# Reading a minibinder's interface with a MIP18-like protein, swap by swap

The target is a bacterial protein containing a MIP18 family-like domain, and the sequence here may be just one domain of it.

Target sequence: MTDKNIDETKTIPSEEEIKNVLMAVEDPEIHINIIDLGLIYKIERDEINHQVSVDMTLTTPACPYGPQLLGQTHAILARLPNVKDVKINTVWSPKWDPRVHASESAQMMLGLI

The binder is a helical minibinder of 91 residues, starting from this sequence: SNEERRKLYLSFLKLMIKSLRQGDFNLFAVYLKEFIQFFRDEEEYREEAIEVLKEEVKKLSEKDYEKFIAVMEKKAEDDPDLREFFEKIKR

A model of the two together, with the target as the first chain:
């Protein structure tokens, strides 16, 4: 069932709720969720248009699994209640650096600490 | 490397075709927008993708094609690169 629960009088999910659902999306090579990896640089909520926009990066520009990751991110956000539209923007600045962007837990799993 | 670029291209193309065949045109637009960004200066890959996707769009039912047009017209309203590519693959 792909019907969306759109209630024009209700708000779209909060940034925290959006982050929580995104934790289910894992990088297919690393098997760590994209929030812990620090791949989500910005989440924008547009209450007027019921839109969620996400600035995200990939671990490398040449990763052949990047498109699948973008699609999974889109799909999970598109299922959120009261969301009419999802925009995914791939960004490369700043360059992803796991020692800076990844959570402490992810850095431990990556063997960086 | 050239091999990694080709793998990325094929991954995009596969997903774009799959989303068209499934009638998920919002997801198709996500993949297409990103494909255009990744391959902006890759003329041969762009031309091949246009040719393949145009044939896939021709295969859509009339009902699905109407939905495809409605979604893509909306997505292209403020995205001239997407508009240009969309014009080349529609019927």
């Amino acid at each position: 069932m792909t019907d969306k629960n759109i209630d024009e009088t209700k708000t779209i999910p909060s940034e925290e709720e959006i982050k929580n659902v995104l934790m289910a999306v894992e990088d297919p090579e690393i098997h760590i969720n994209i929030i812990d990896l620090g791949l989500i640089y910005k989440i924008e909520r547009d209450e007027i248009n019921h839109q969620v926009s996400v600035d995200m990066t990939l671990t490398t520009p040449a990763c052949p699994y990047g498109p699948q990751l973008l699609g999974q991110t889109h799909a999970i956000l598109a299922r959120l209640p009261n969301v009419k539209d999802v925009k995914i923007n791939t960004v490369w600045s700043p360059k992803w650096d796991p020692r800076v962007h990844a959570s402490e837990s992810a850095q431990m799993m990556l063997g960086l600490i | 490397s050239n091999e990694e670029r080709r793998k990325l291209y094929l991954s995009f193309l596969k997903l774009m075709i799959k989303s068209l065949r499934q009638g998920d045109f919002n997801l198709f637009a996500v993949y297409l927008k990103e494909f255009i960004q990744f391959f902006r200066d890759e003329e041969e890959y762009r031309e091949e993708a246009i040719e393949v996707l145009k044939e896939e769009v021709k295969k859509l039912s009339e009902k699905d094609y109407e939905k495809f047009i409605a979604v893509m017209e909306k997505k292209a309203e403020d995205d001239p690169d997407l508009r240009e590519f969309f014009e080349k693959i529609k019927r």

The site on the target spans a loop stretch from Leu58 to Tyr65, a helix carrying Pro67, Gln68, Leu70, Gly71 and His74, and strand residues Asp85, Ile88 and Thr90, with Trp92 just beyond. No affinity measurements lie behind what follows: structures and outcomes alike are computed predictions. Each trial applies one or more swaps to the best design so far and is judged against it.

## The target's strands and helix

Binder Asp78 sits in a loop and only grazes target Lys87. Does Asp78Phe improve recognition of the target? No, predicted recognition worsens, and the starting design stays. The binder can no longer be placed reliably, so there are no new contacts to read. An exposed loop near a lysine may suit an acid better than an oily ring.

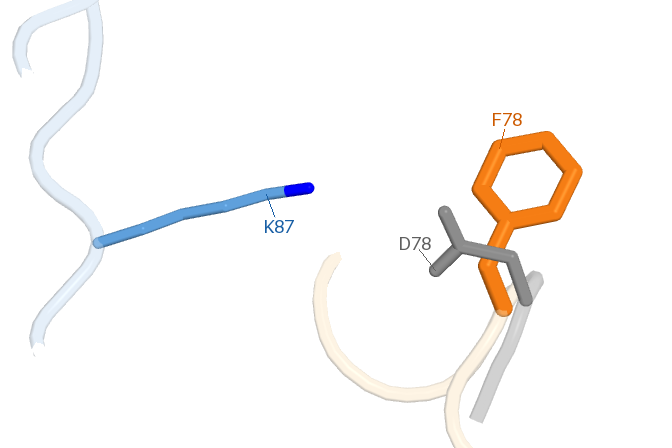
Asp78Phe is shown near target Lys87, with the old side chain gray, the new one orange and target residues blue. In every panel, a dashed line is a polar contact in that particular model; only those that persist from model to model count as bonds in the text.

Binder Gln22, in helix 1, has no lasting contact, while Val30, in helix 2, rests against target His74 and Ile88. Would Gln22Glu/Val30Phe make a stronger or a weaker candidate? Much stronger, the prediction says, and both swaps are carried forward. Phe30 also reaches target Leu70 and Gly71, and binder Phe38 now meets Leu70, although binder Leu27, Lys33 and Glu34 give up contacts. Glu22 stays out of the interface, so the ring filling space between helix and strand is the likelier cause, though it is not tested alone.

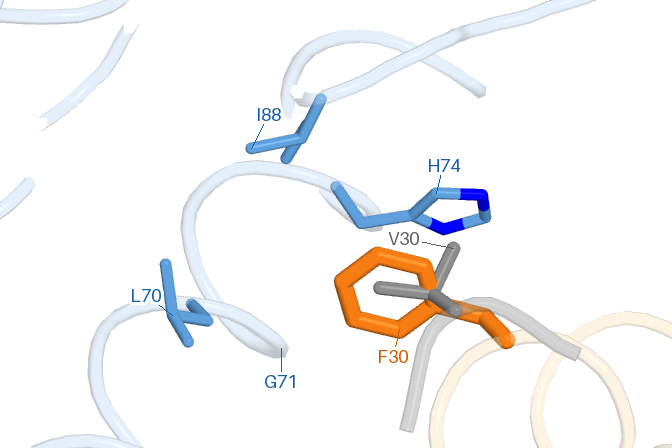
Val30Phe is shown with target Leu70, Gly71, His74 and Ile88.

In helix 1, binder Phe12 and Leu15 both lie against target Pro67, and Leu15 also meets Gln68. Could Phe12Met/Leu15Tyr boost binding? No, predicted binding falls sharply, and the pair is dropped. No dependable bound arrangement emerges. Losing a ring beside the proline while adding bulk next door may spoil the fit, but the two effects cannot be separated.

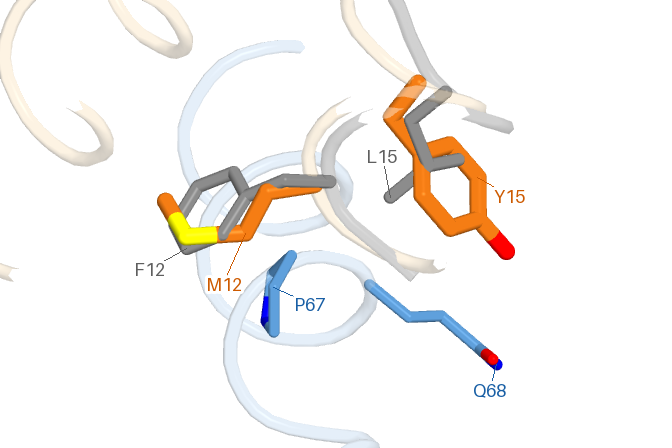
Phe12Met/Leu15Tyr is shown with target Pro67 and Gln68.

Binder Tyr31, in helix 2, leans on target Gly71. Does Tyr31Leu improve complementarity? Yes, modelled binding improves, and this becomes the best design so far. Leu31 only brushes Pro67 and Gly71, and binder Phe30 loses Gly71, but binder Ser11 settles against Pro67 and Leu27 regains His74. A smaller side chain probably lets its neighbours seat better against the target's helix.

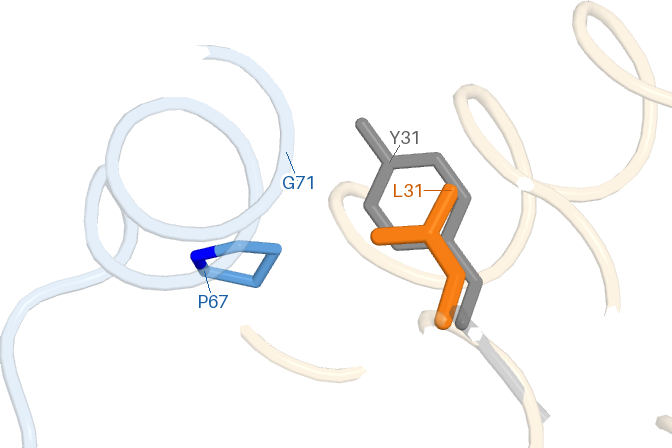
Tyr31Leu is shown with target Pro67 and Gly71.

Binder Glu4, early in helix 1, skims target Ala62, while Phe30 covers Leu70, His74 and Ile88. Does Glu4Pro/Phe30Leu sharpen recognition? No, it is predicted to worsen, and neither swap is kept. Pro4 still skims Ala62, but Leu30 misses Leu70. Binder Phe38 also loses Leu70 and Leu27 loses Gly71, despite gains by Leu8, Lys33 and Glu34. Leucine may underfill the ring's space, though proline could also disturb helix 1.

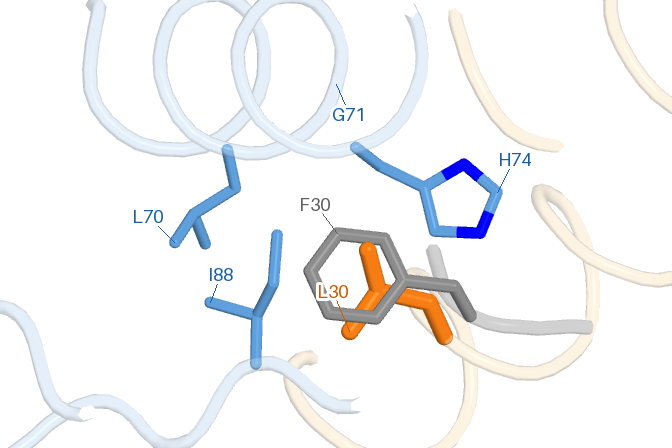
Phe30Leu is shown with target Leu70, Gly71, His74 and Ile88.

## The binder's polar surface

Binder Glu4 has only its light touch on target Ala62, and Lys67, in helix 4, has no regular partner on the target. Is Glu4Ser/Lys67Arg a stronger or a weaker candidate? Neither; it seems equivalent in the prediction and is set aside. Ser4 touches just as lightly and Arg67 finds no partner, so both positions probably tolerate these polar exchanges.

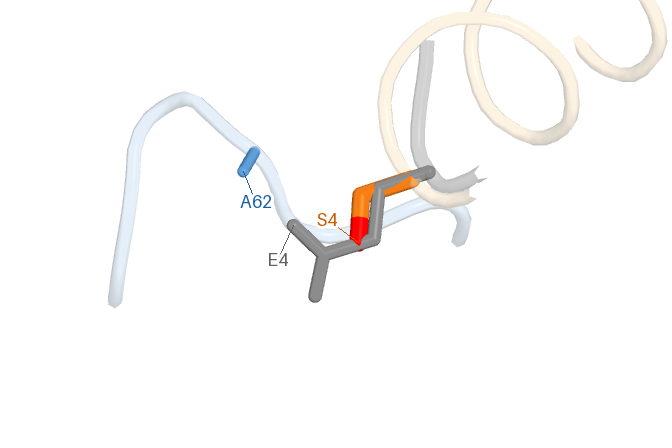
Glu4Ser is shown with target Ala62.

Binder Asn26, in helix 2, just reaches target His74. Could Asn26Lys raise affinity? No, predicted binding stays level, so Asn26 remains. Lys26 hydrogen-bonds to the backbone of target Lys84, and binder Leu8 picks up Pro64. A bond at the exposed rim may gain little because water already satisfies both partners.

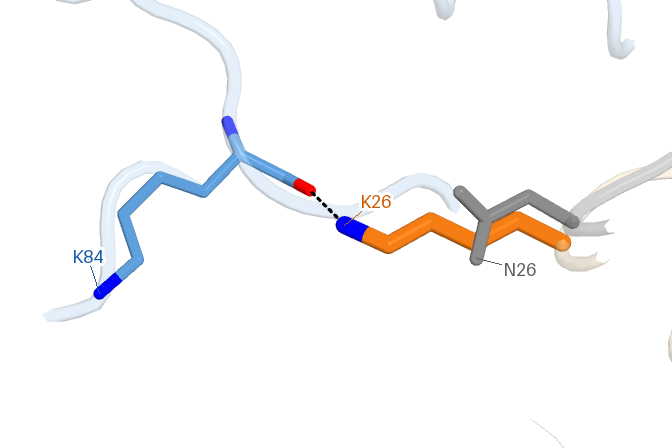
Asn26Lys is shown with target Lys84.

Binder Arg5, in helix 1, makes no sustained contact with the target. Does Arg5Ile improve the fit? No, computed binding is essentially unchanged, and the swap is not adopted. Binder Phe38 picks up target Leu58, but Ile5 itself stays clear, so it presumably has nothing on the target to bury against.

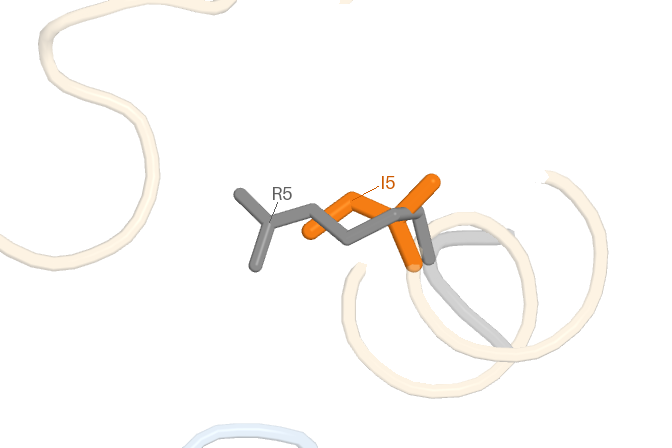
Arg5Ile is shown with no target residue close enough to draw.

## From the target's helix to its Pro64 loop

Binder Phe12 and Leu15 still share target Pro67, with Leu15 also against Gln68. Does Phe12Tyr/Leu15Met give better recognition? No, predicted recognition is far worse, and the pair is discarded. Both new residues keep the old partners, while binder Phe38 loses Leu70. These contacts hardly explain so large a drop; perhaps the patch accepts neither an added hydroxyl nor a change of shape.

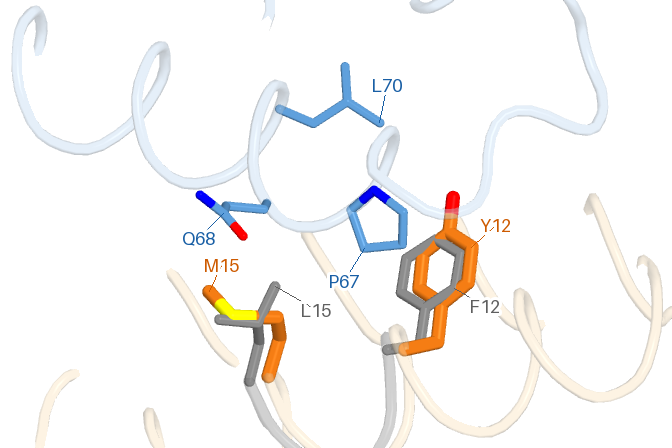
Phe12Tyr/Leu15Met is shown with target Pro67, Gln68 and Leu70.

Binder Glu4 remains at the edge of target Ala62, and Phe30 lies across Leu70, His74 and Ile88. Would Glu4Arg/Phe30Tyr be a stronger or a weaker candidate? Weaker, by prediction, so it goes no further. Arg4 brushes Thr60 and Ala62 through Pro64, Tyr30 keeps the ring's partners, and binder Glu34 gains Leu70. The contacts show no obvious fault. Burying a hydroxyl could be costly, but the charge reversal may also contribute.

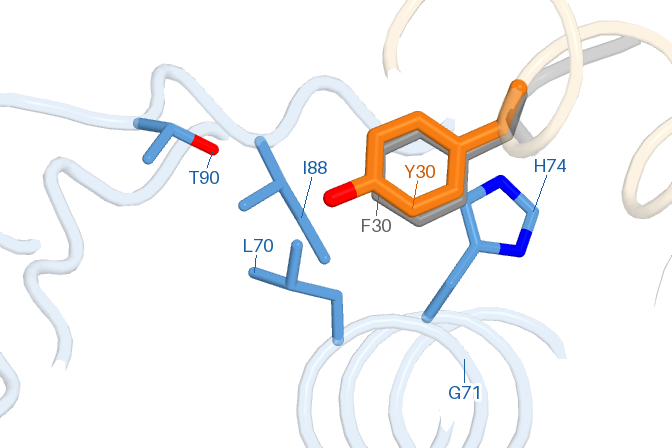
Phe30Tyr is shown with target Leu70, Gly71, His74, Ile88 and Thr90.

Binder Lys7, in helix 1, grazes target Pro64, and Lys75, in helix 4, forms a salt bridge with Asp85. Could Lys7Met/Lys75Tyr boost binding? No, it is expected to stay level, and both lysines remain. Met7 rests firmly on Pro64, while Tyr75 loses the bridge and only skims Asp85. A gain and a loss may cancel, or both may be small.

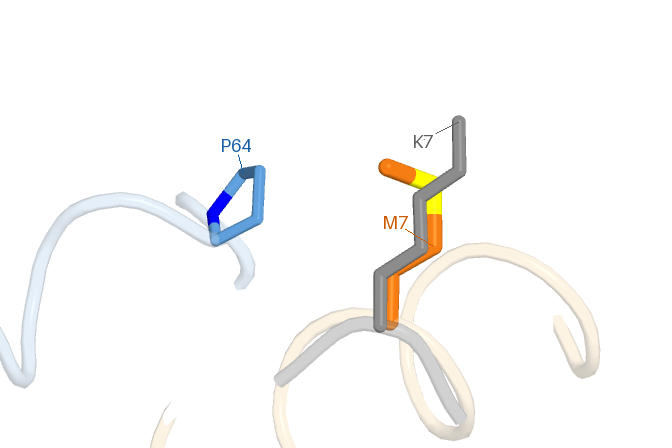
Lys7Met is shown with target Pro64.

Binder Leu8, in helix 1, sits against target Pro67. Does Leu8Phe improve complementarity? No, modelled binding worsens greatly, and Leu8 stays. Phe8 reaches Cys63 and Pro64 as well, but binder Ser11 loses both its hydrogen bond to the Pro64 backbone and its contact with Pro67. The rigid ring probably props helix 1 away from the loop.

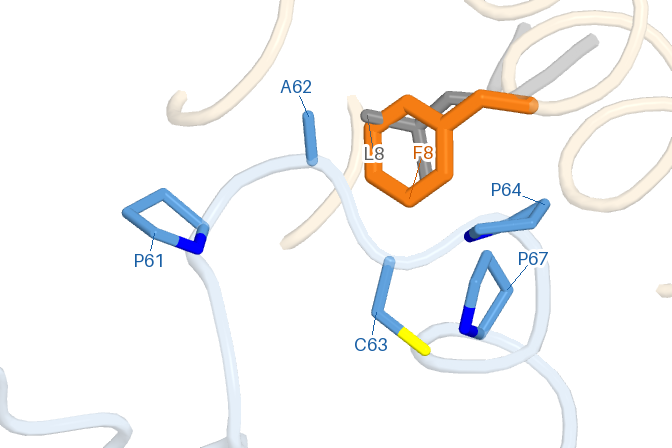
Leu8Phe is shown with target Pro61, Ala62, Cys63, Pro64 and Pro67.

Binder Ser11 makes that hydrogen bond to target Pro64 and touches Pro67, while Glu4 skims Ala62. Does Glu4Gln/Ser11Asn enhance recognition? Yes, predicted recognition improves, and both swaps join the best design so far. Asn11 keeps the serine's contacts and Gln4 also brushes Pro64. Binder Lys7 now lies against Tyr65 and hydrogen-bonds to it, and Leu8 gains Pro64. Helix 1 seems to sit more snugly, though neither swap can claim the credit alone.

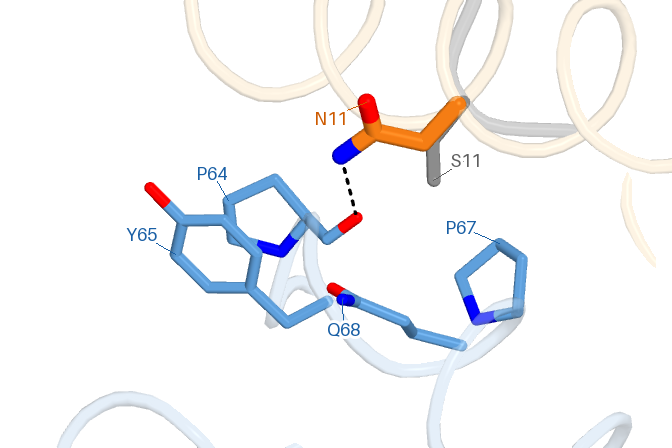
Ser11Asn is shown with target Pro64, Tyr65, Pro67 and Gln68.

## The Trp92 corner and the loop beside it

Binder Phe38, in helix 2, nestles among target Leu58, Leu70 and Trp92. Is Phe38Val a stronger or a weaker candidate? Much weaker, according to the prediction, so Phe38 is retained. Val38 holds no lasting contact, and is probably too short to reach this hydrophobic cluster.

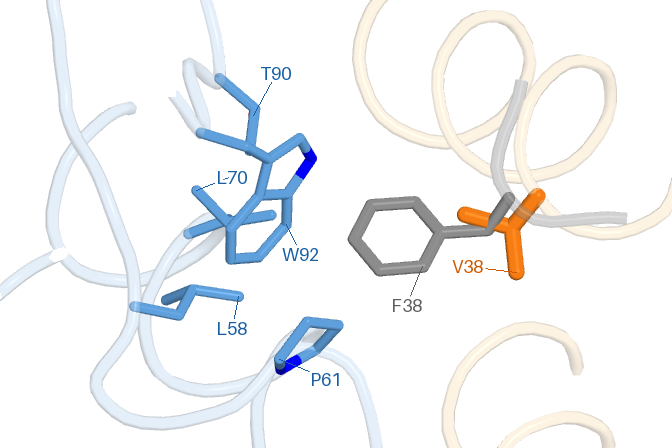
Phe38Val is shown with target Leu58, Pro61, Leu70, Thr90 and Trp92.

Binder Leu8 now touches target Pro64 and Pro67. Could Leu8Met raise affinity? Yes, it is predicted to, and the swap is carried forward. Met8 keeps both prolines and adds Ala62 and Cys63. Its flexible, unbranched chain can probably follow the loop without displacing the residue at position 11, as phenylalanine seemed to do.

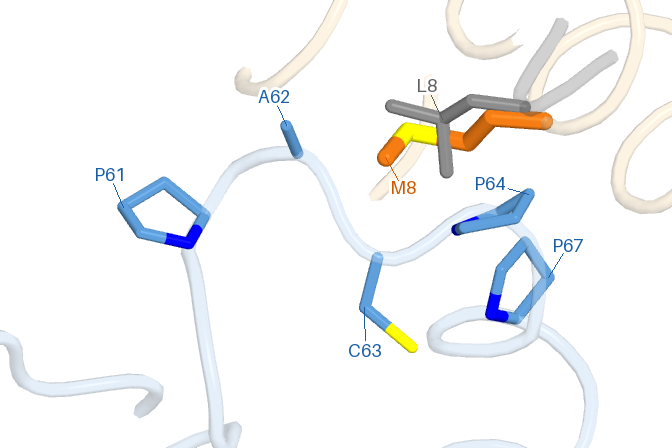
Leu8Met is shown with target Pro61, Ala62, Cys63, Pro64 and Pro67.

Binder Leu15 meets target Pro67 and Gln68, and Phe38 meets Leu58, Leu70 and Trp92. Does Leu15Val/Phe38Leu improve complementarity? No, computed binding worsens, and the pair is left behind. Val15 keeps its partners and binder Gln4 moves against Pro64, but Leu38 only grazes Trp92. The lost reach at position 38 is the likelier cause, as with valine there, though Val15 may contribute.

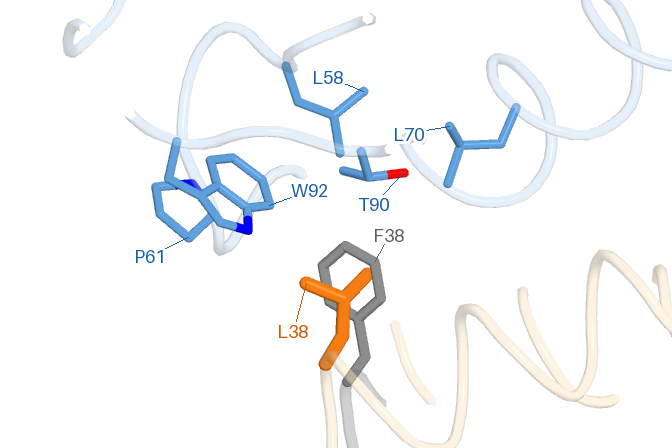
Phe38Leu is shown with target Leu58, Pro61, Leu70, Thr90 and Trp92.

## What the target wants

The best design overall carries Glu4Gln/Leu8Met/Ser11Asn/Gln22Glu/Val30Phe/Tyr31Leu. It is predicted to bind far better than the start, with a confidently modelled interface.

Final sequence: SNEQRRKMYLNFLKLMIKSLREGDFNLFAFLLKEFIQFFRDEEEYREEAIEVLKEEVKKLSEKDYEKFIAVMEKKAEDDPDLREFFEKIKR

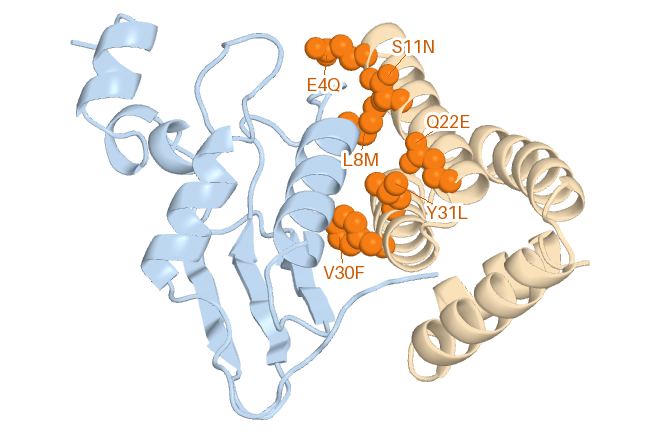
The whole final complex is shown with the target pale blue, the binder pale orange and side chains that differ from the start as orange spheres.

On helix 2, the predictions favor two phenylalanines: Phe30 against target Leu70, His74 and Ile88, and Phe38 against Leu58, Leu70 and Trp92. Beside them, leucine is preferred to tyrosine at position 31. Binder Leu27 covers Gly71 and His74, and Glu34 hydrogen-bonds to Thr90, though neither was varied.

On helix 1, they favor flexible Met8 along the target's loop and Phe12 with Leu15 over Pro67. Position 11 suits a small polar side chain that bonds to the Pro64 backbone; Asn11 does so and also bonds to Gln68. Binder Lys7 bonds to Tyr65 and Lys75 pairs with Asp85, but replacing both made little predicted difference in the design where it was tried.

The predictions argue against a ring at position 8 or 78, a smaller side chain at 38, and changing 12 and 15 together. Leucine and tyrosine at 30 also fared worse, each alongside another swap. Extra contacts alone are a poor guide, since some designs gain them with no predicted benefit.